# Exploring an antibody interface with a PilZ domain protein

The target, a PilZ domain-containing protein from Massilia: MTVEQRNSLRRVIKTKALLALDGRGTDSGRTTDVGMDGLGINFPDPVDAGRPGYVRFTVLMEGQPSVVTARVKTQYCIFSQGEFKVGLQFMDLDQSASVVISRYLR

The starting antibody Fv: VH: QVQLQQSGAELMNPGASVKISCKSTGYSFTSYFIEWVKQRPGHGLEWMGEIITSAGIVNHNEKFKGKAIFTADASSNTAYMELSSLTSEDSAVYYCARLDLNPFSYLAYWGQGTLVTVSA VL: DVLMTQTPLSLPVSLGDQASISCRSSQTSLNSDGFIDVEWYLQKPGQSPKLLIYKNSNRFSGVPDRVSGSGSGTDFTLKISRVEAEDLGVYYCFQINVLPFTFGGGTKLEIK

This is the structural model for those sequences.
């Protein structure tokens, strides 16, 4: 049985996001791209790589803003153009989040 | 103990404005969102919007854009909702509730409600 | 907006009866993939709503085993296996997946 690999597919998404990293408060940023495996976000402040947390962002689908909340872990944090580009790995997508993201990627 | 304490009942004239407070204790105010819910007699519960307390970012139910303004003051751990241009349709009990995000989204902690009555 | 329709509006019971309350989300292509989950709340007169069930079937802390939730897609159910006096009040379903978040119209559980 062939399983289609969707981890490499990414689509641009530009919306506000909230990132609540364990042991730190909640911060806001702007998303850059999303795939089934993760989310890119620009932040004004640096974050440690490898830190678990939660992210919340909105996906606009068919005119309806759908909320995605997901358990994440930071993969990298790179300073660029006065902001920090943060890569987030999705750890456990629930059914609702998985459906929304997969449809957005179609 | 997580507690949300709302300001007291208000009797208002049509066309006036009212500001309702929701003071949080027993948790880190900026780590959670505050949701606002309206309950008119005979109409049940209606979600009005939310404020992300750490950033002051608001998501409105479009129905309440221009009617309700949500703010938060982290120094006093208090969220506010201001209702403007009051009419009899604004007569209701208004609740604040804390949105939990870890690990699931739900409203486990509610304020006691604030009754707003707009006279004819 | 995702419309949440509860039935019945009023459910008269005798103590010890089983009660069943239905909540249906409006039909959209998103709903058919299991996108919407529901929460259930109980509100007693003069009190704030209390969380009972989240994500369709998970009981919140302190909620007795006789209260259960089920369903997926567009059809969701709250059941009380043996109604006690403390179960009386108005039940609301609620979705927190699609903005604006929406409540059902409520179901009043009351004694015959």

The site combines strands carrying Leu18, Tyr54, Arg56 and Gln64 through Val67, a helix carrying Ser96, Val99, Val100 and Arg103, and the loop residues Thr26, Glu62 and Asp94. Antibody residues are always labelled heavy-chain or light-chain, and unlabelled ones belong to the target. Numbering runs sequentially along each chain.

All structures and binding outcomes here are computed rather than measured. Each mutant is built from and compared with the parent, the best design so far.

## Mutant 1

The model suggests that heavy-chain p.Ser54Leu with light-chain p.Phe35Tyr leaves affinity far lower than before. In the parent, heavy-chain Ser54 rests against Thr26, while light-chain Phe35 lies across Ser66, Ser96, Val99 and Val100. Both replacements add bulk, but the mutant has no reliable pose to show whether either crowds the target.

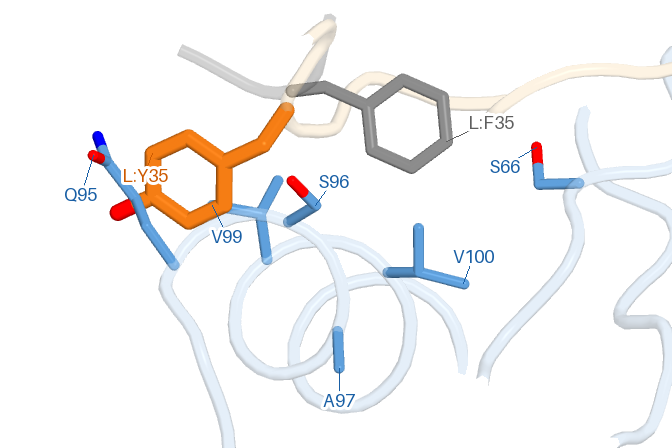
Light-chain p.Phe35Tyr overlaid on the parent's pose near Ser96, Val99 and Val100, with the old side chain gray, the new one orange and target residues blue. Dashes in these pictures mark polar contacts in a single prediction; the text goes by what most predictions agree on, which may be fewer bonds.

## Mutant 2

All told, the variant with heavy-chain p.Pro103Ile and light-chain p.Ser29Ile/p.Leu99Phe is predicted to bind much more weakly. The parent's heavy-chain Pro103 grazes Tyr54, light-chain Ser29 hydrogen-bonds to Glu62 and Arg103, and light-chain Leu99 fits against Pro65 and Val67. A lost hydroxyl, a looser loop or an oversized ring could each contribute, and the new binding geometry is uncertain.

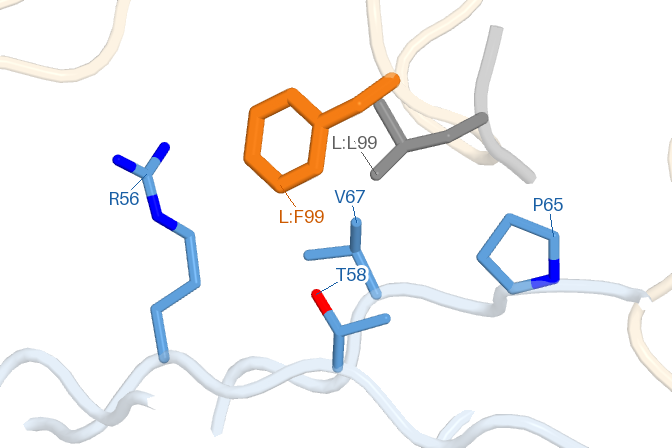
Light-chain p.Leu99Phe with Thr58, Pro65 and Val67.

## Mutant 3

Light-chain p.Ser29Asn/p.Leu30Ser/p.Leu99Asp greatly weakens predicted binding, and no convincing complex forms. The parent's light-chain Leu30 only skims the target. Light-chain Asp99, however, would put a charge against nonpolar Pro65 and Val67, a plausible cost that cannot be separated from the other mutations.

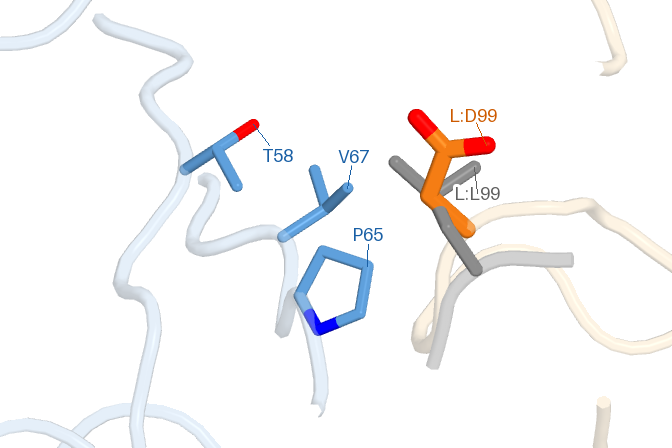
Light-chain p.Leu99Asp with Thr58, Pro65 and Val67.

## Mutant 4

The model suggests that light-chain p.Leu30Asn/p.Phe35Tyr raises affinity, making this the new parent. Light-chain Tyr35 keeps the backbone hydrogen bond to Ser96 and the packing along the helix, though it leaves Ser66. Light-chain Asn30 brushes Met61, Glu62 and Gln64, a mostly polar patch that may suit an amide.

The contacts do not clearly explain the gain. Since the same tyrosine appears in mutant 1, either heavy-chain Leu54 is the problem there or light-chain Asn30 compensates here.

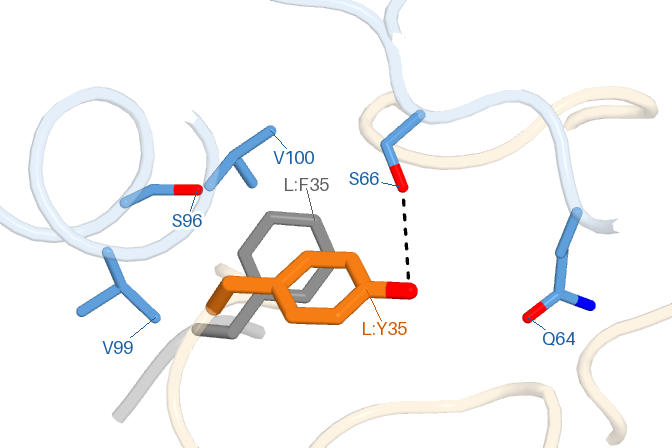
Light-chain p.Phe35Tyr with Ser66, Ser96, Val99 and Val100.

## Mutant 5

The variant with heavy-chain p.Phe33Tyr and light-chain p.Tyr35Val is expected to bind much more weakly, and its pose is unresolved. Heavy-chain Phe33 sits against Leu18, Thr26 and Arg56 in the parent, where an added hydroxyl may not fit. At light-chain 35, valine would cover much less of the helix than a ring does.

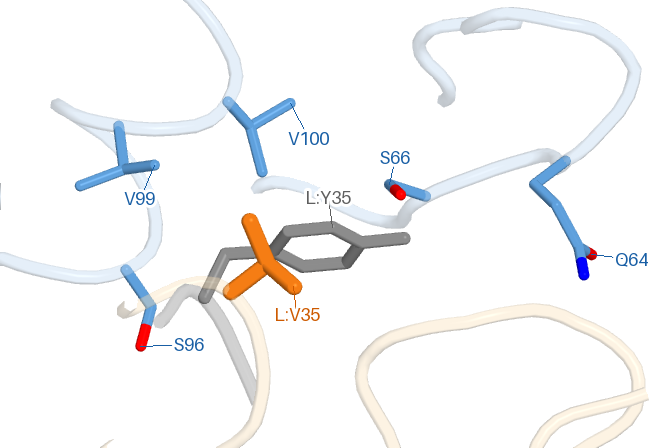
Light-chain p.Tyr35Val with Ser96, Val99 and Val100.

## Mutant 6

Heavy-chain p.Leu101Arg with light-chain p.Ser29Tyr/p.Gly34Ile sharply weakens modelled binding. The original residues make only glancing contact, with Tyr54, Glu62 and Val99 respectively. All three replacements are larger, and the arginine may bring positive charge near Arg56, but there is no dependable structure to test either idea.

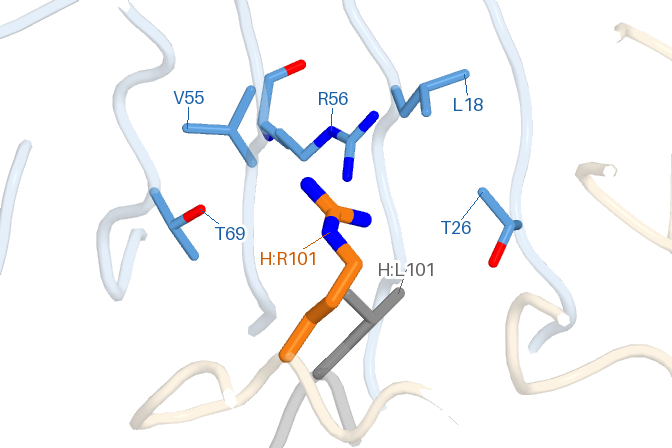
Heavy-chain p.Leu101Arg overlaid on the parent's pose near Leu18, Arg56 and Thr69.

## Mutant 7

The model suggests that heavy-chain p.Ser105Arg leaves affinity far lower, with no credible pose. This mutation acts alone, so the loss belongs to it. The parent's serine just reaches Thr69, and a long, charged replacement may lack room or be repelled by Arg56. Light contact need not mean free space.

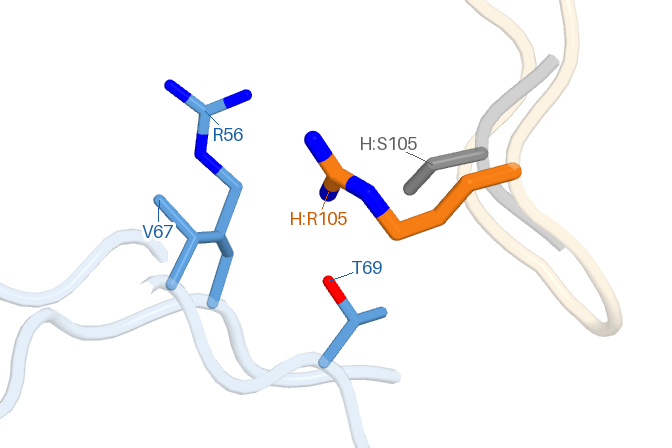
Heavy-chain p.Ser105Arg overlaid on the parent's pose near Arg56, Val67 and Thr69.

## Mutant 8

All told, the light-chain p.Asn30Gln/p.Leu99Phe variant is predicted to bind much more weakly and finds no clear placement. Glutamine lengthens a side chain at the edge of the site. Phenylalanine replaces a leucine that both packs against Pro65 and Val67 and bonds to Pro65 backbone to backbone. As in mutant 2, the ring may disturb that close fit, though it is never tested alone.

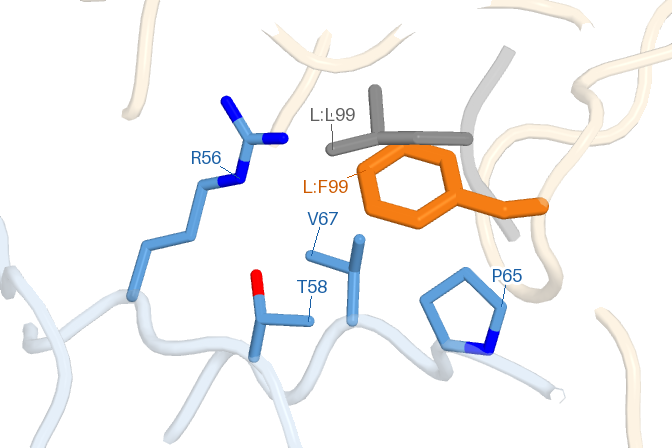
Light-chain p.Leu99Phe with Arg56, Pro65 and Val67.

## Mutant 9

Heavy-chain p.Phe33Ile with light-chain p.Tyr35Ile greatly weakens predicted binding, leaving the pose in doubt. Two aromatic contacts change together, one against Leu18 and Arg56 and the other against the helix. Isoleucine is still hydrophobic, so a flat shape may matter at one or both.

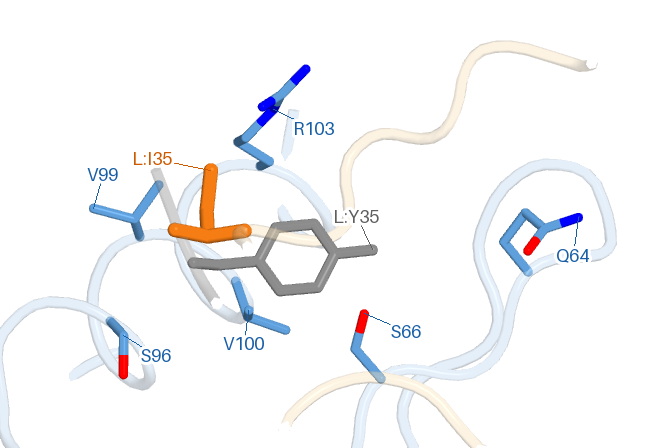
Light-chain p.Tyr35Ile with Ser96, Val99 and Val100.

## Mutant 10

The model suggests that light-chain p.Tyr35Asn/p.Lys55Arg lowers affinity steeply, and it cannot place the antibody reliably. Asparagine offers little nonpolar surface to Val99 and Val100. Arginine keeps the charge that light-chain Lys55 uses in its salt bridge with Asp94, but has a different reach and shape.

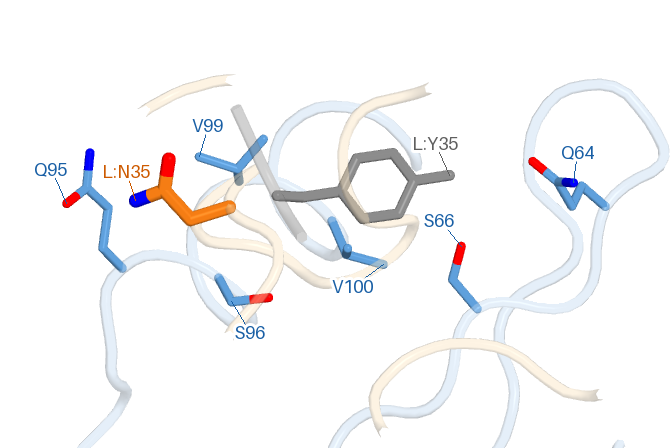
Light-chain p.Tyr35Asn overlaid on the parent's pose near Ser96, Val99 and Val100.

## Mutant 11

The variant with heavy-chain p.Ile52Leu and light-chain p.Asp33Asn/p.Gly34Val is predicted to bind much more strongly, and it becomes the parent. Heavy-chain Leu52 keeps the contact with Leu18 and adds Thr26, although heavy-chain Ser54 loses a hydrogen bond to the Thr26 backbone.

Light-chain Asp33 only grazes Val99 and Arg103 in the outgoing parent, whereas light-chain Asn33 hydrogen-bonds to Glu62 and makes a backbone hydrogen bond with Arg103. A neutral amide can donate to Glu62, which aspartate would repel. Light-chain 34 trades a faint contact with Val99 for faint ones with Gln64, Ser66 and Arg103, suggesting that the loop resettles. The three mutations share the credit.

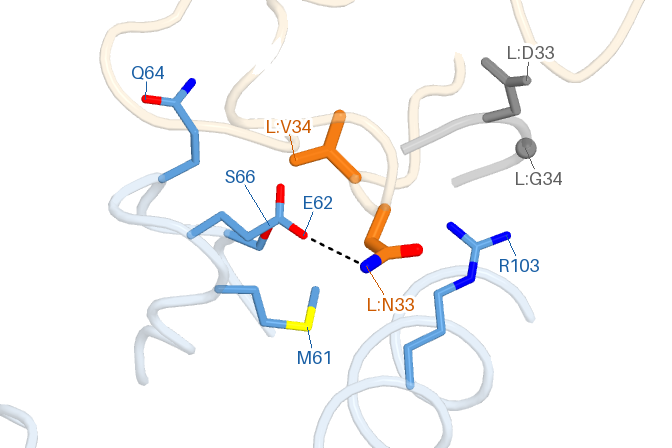
Light-chain p.Asp33Asn/p.Gly34Val near Glu62, Gln64 and Arg103, with the old binder overlaid on the new pose.

## Mutant 12

Light-chain p.Asn33Ile/p.Lys55Asp/p.Val98Thr severely weakens computed binding and yields no trustworthy pose. Isoleucine has no side-chain donor for Glu62, and aspartate would turn the salt bridge with Asp94 into a repulsion. Threonine is a milder change, replacing a valine that lightly touches Gln64, Pro65 and Ser66.

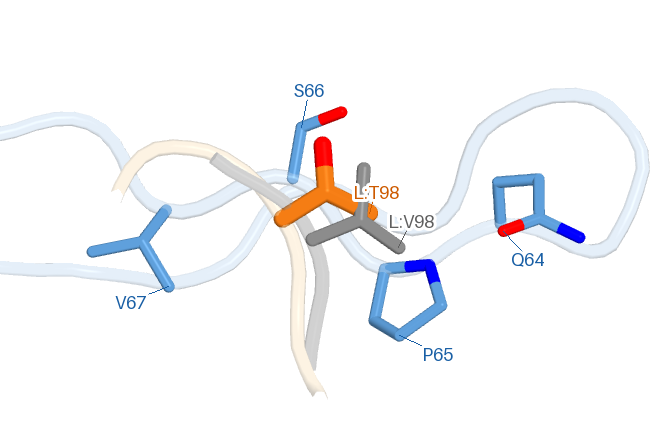
Light-chain p.Val98Thr with Gln64, Pro65 and Ser66.

## Mutant 13

The model suggests that light-chain p.Ser32Val/p.Tyr35Asp/p.Asn97Pro leaves affinity far lower. Light-chain Val32 gains packing against Met61 and Glu62, and light-chain Pro97 keeps the backbone bond to Val67 while also packing on it. But light-chain Asp35 touches only Ser96, where the tyrosine also covers Gln95 and Val99. Losing the ring seems the likeliest cost, consistent with the other non-aromatic replacements there.

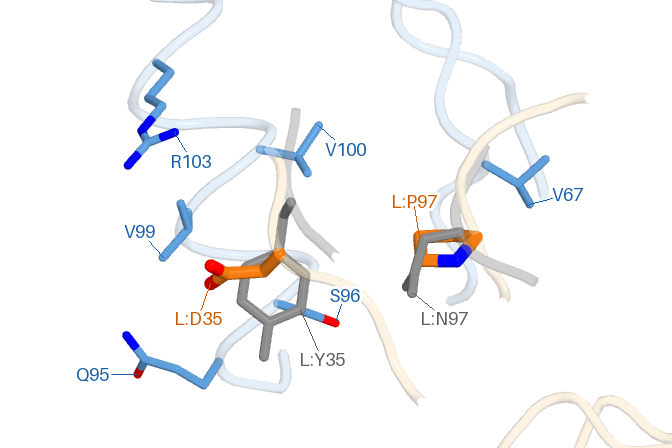
Light-chain p.Tyr35Asp/p.Asn97Pro with Val67, Gln95, Ser96 and Val99.

## Mutant 14

All told, the heavy-chain p.Asn102Thr variant is predicted to bind more strongly, and it is carried forward. Both residues pack against Tyr54, but threonine's methyl group may suit the ring better. Elsewhere, heavy-chain Ser54 gains a hydrogen bond to Thr26 and light-chain Val98 settles onto Pro65, while light-chain Tyr35 leaves Gln95. The benefit may therefore come partly from a small shift across the interface.

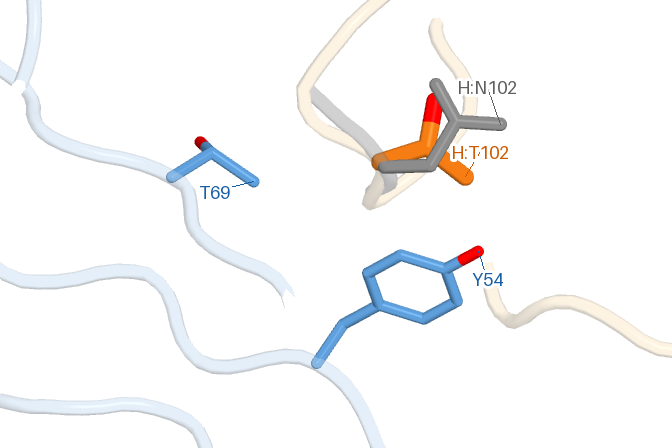
Heavy-chain p.Asn102Thr with Tyr54 and Thr69.

## Mutant 15

Heavy-chain p.Glu50Ser with light-chain p.Asp37Lys/p.Asn97Val greatly weakens predicted binding, with no settled pose. Serine cannot maintain the salt bridge from heavy-chain Glu50 to Arg56, a likely cost. The other mutations reverse a charge beside Ser96 and put a branched side chain on a residue whose backbone pairs with Val67.

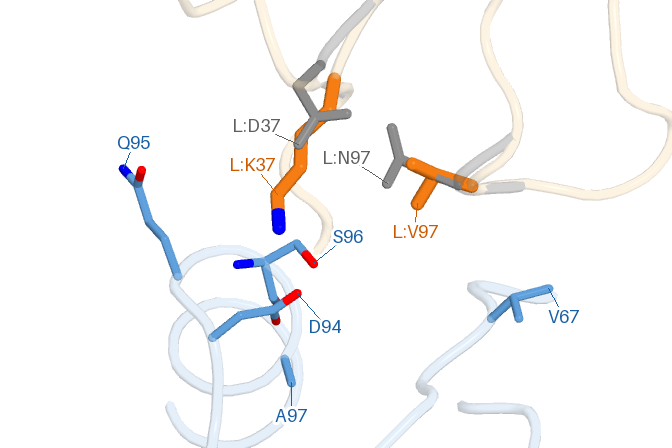
Light-chain p.Asp37Lys/p.Asn97Val overlaid on the parent's pose near Val67, Asp94 and Ser96.

## Mutant 16

The model suggests that light-chain p.Asn31Asp/p.Asp37Ile/p.Ile96Leu lowers affinity. Light-chain Asn31 hydrogen-bonds to Glu62 in the parent, and aspartate substitutes a probably repulsive negative charge. Light-chain Leu96 gives up a marginal contact with Val67, and contacts with Thr26, Gln64 and Pro65 are lost elsewhere. Ser96 gains packing from light-chain Ile37 and a hydrogen bond from light-chain Asn97, apparently too little to compensate.

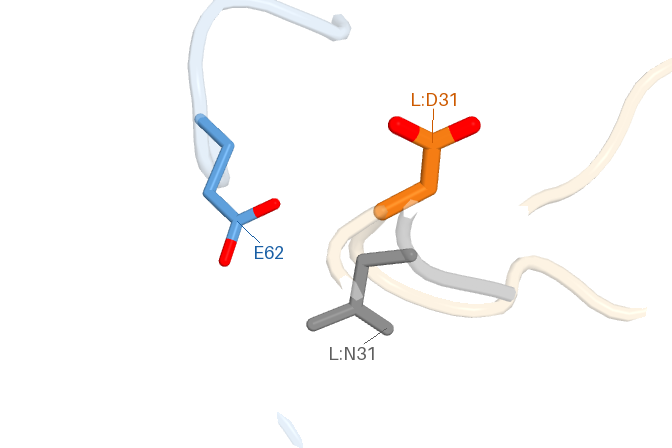
Light-chain p.Asn31Asp beside Glu62.

## What the target wants

The best design is mutant 14, which has a confidently modelled interface and is predicted to bind far better than the start. It carries heavy-chain p.Ile52Leu/p.Asn102Thr and light-chain p.Leu30Asn/p.Asp33Asn/p.Gly34Val/p.Phe35Tyr.

Its sequence: VH: QVQLQQSGAELMNPGASVKISCKSTGYSFTSYFIEWVKQRPGHGLEWMGEILTSAGIVNHNEKFKGKAIFTADASSNTAYMELSSLTSEDSAVYYCARLDLTPFSYLAYWGQGTLVTVSA VL: DVLMTQTPLSLPVSLGDQASISCRSSQTSNNSNVYIDVEWYLQKPGQSPKLLIYKNSNRFSGVPDRVSGSGSGTDFTLKISRVEAEDLGVYYCFQINVLPFTFGGGTKLEIK

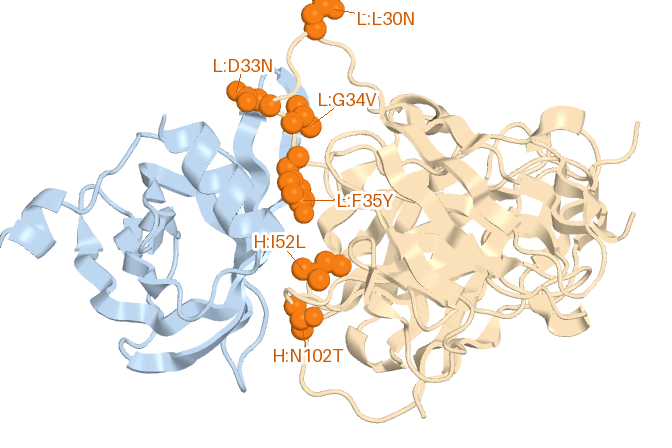
The final complex, with the target pale blue, the binder pale orange and side chains that differ from the start shown as orange spheres.

On the heavy-chain side, the predictions favor nonpolar cover for Leu18, supplied by heavy-chain Phe33, Leu52 and Ile57. Small hydroxyl side chains, heavy-chain Ser31 and Ser54, bond to Thr26, and heavy-chain Leu101, Thr102 and Pro103 pack against Tyr54.

On the light-chain side, they favor an aromatic ring at light-chain 35 against Ser96 and Val99, and neutral amides at light-chain 31 and 33 beside Glu62. Light-chain Asn97 and Leu99 pair with the backbone of Val67 and Pro65, supported by nonpolar packing from light-chain Val98, Leu99 and Phe101. Two salt bridges look worth keeping: heavy-chain Glu50 with Arg56, and light-chain Lys55 with Asp94.

The predictions disfavor arginine at heavy-chain 105. More tentatively, because these mutations come in combinations, they argue against negative charge beside Glu62 or Asp94, removing the ring at light-chain 35, and putting a ring or a charge at light-chain 99.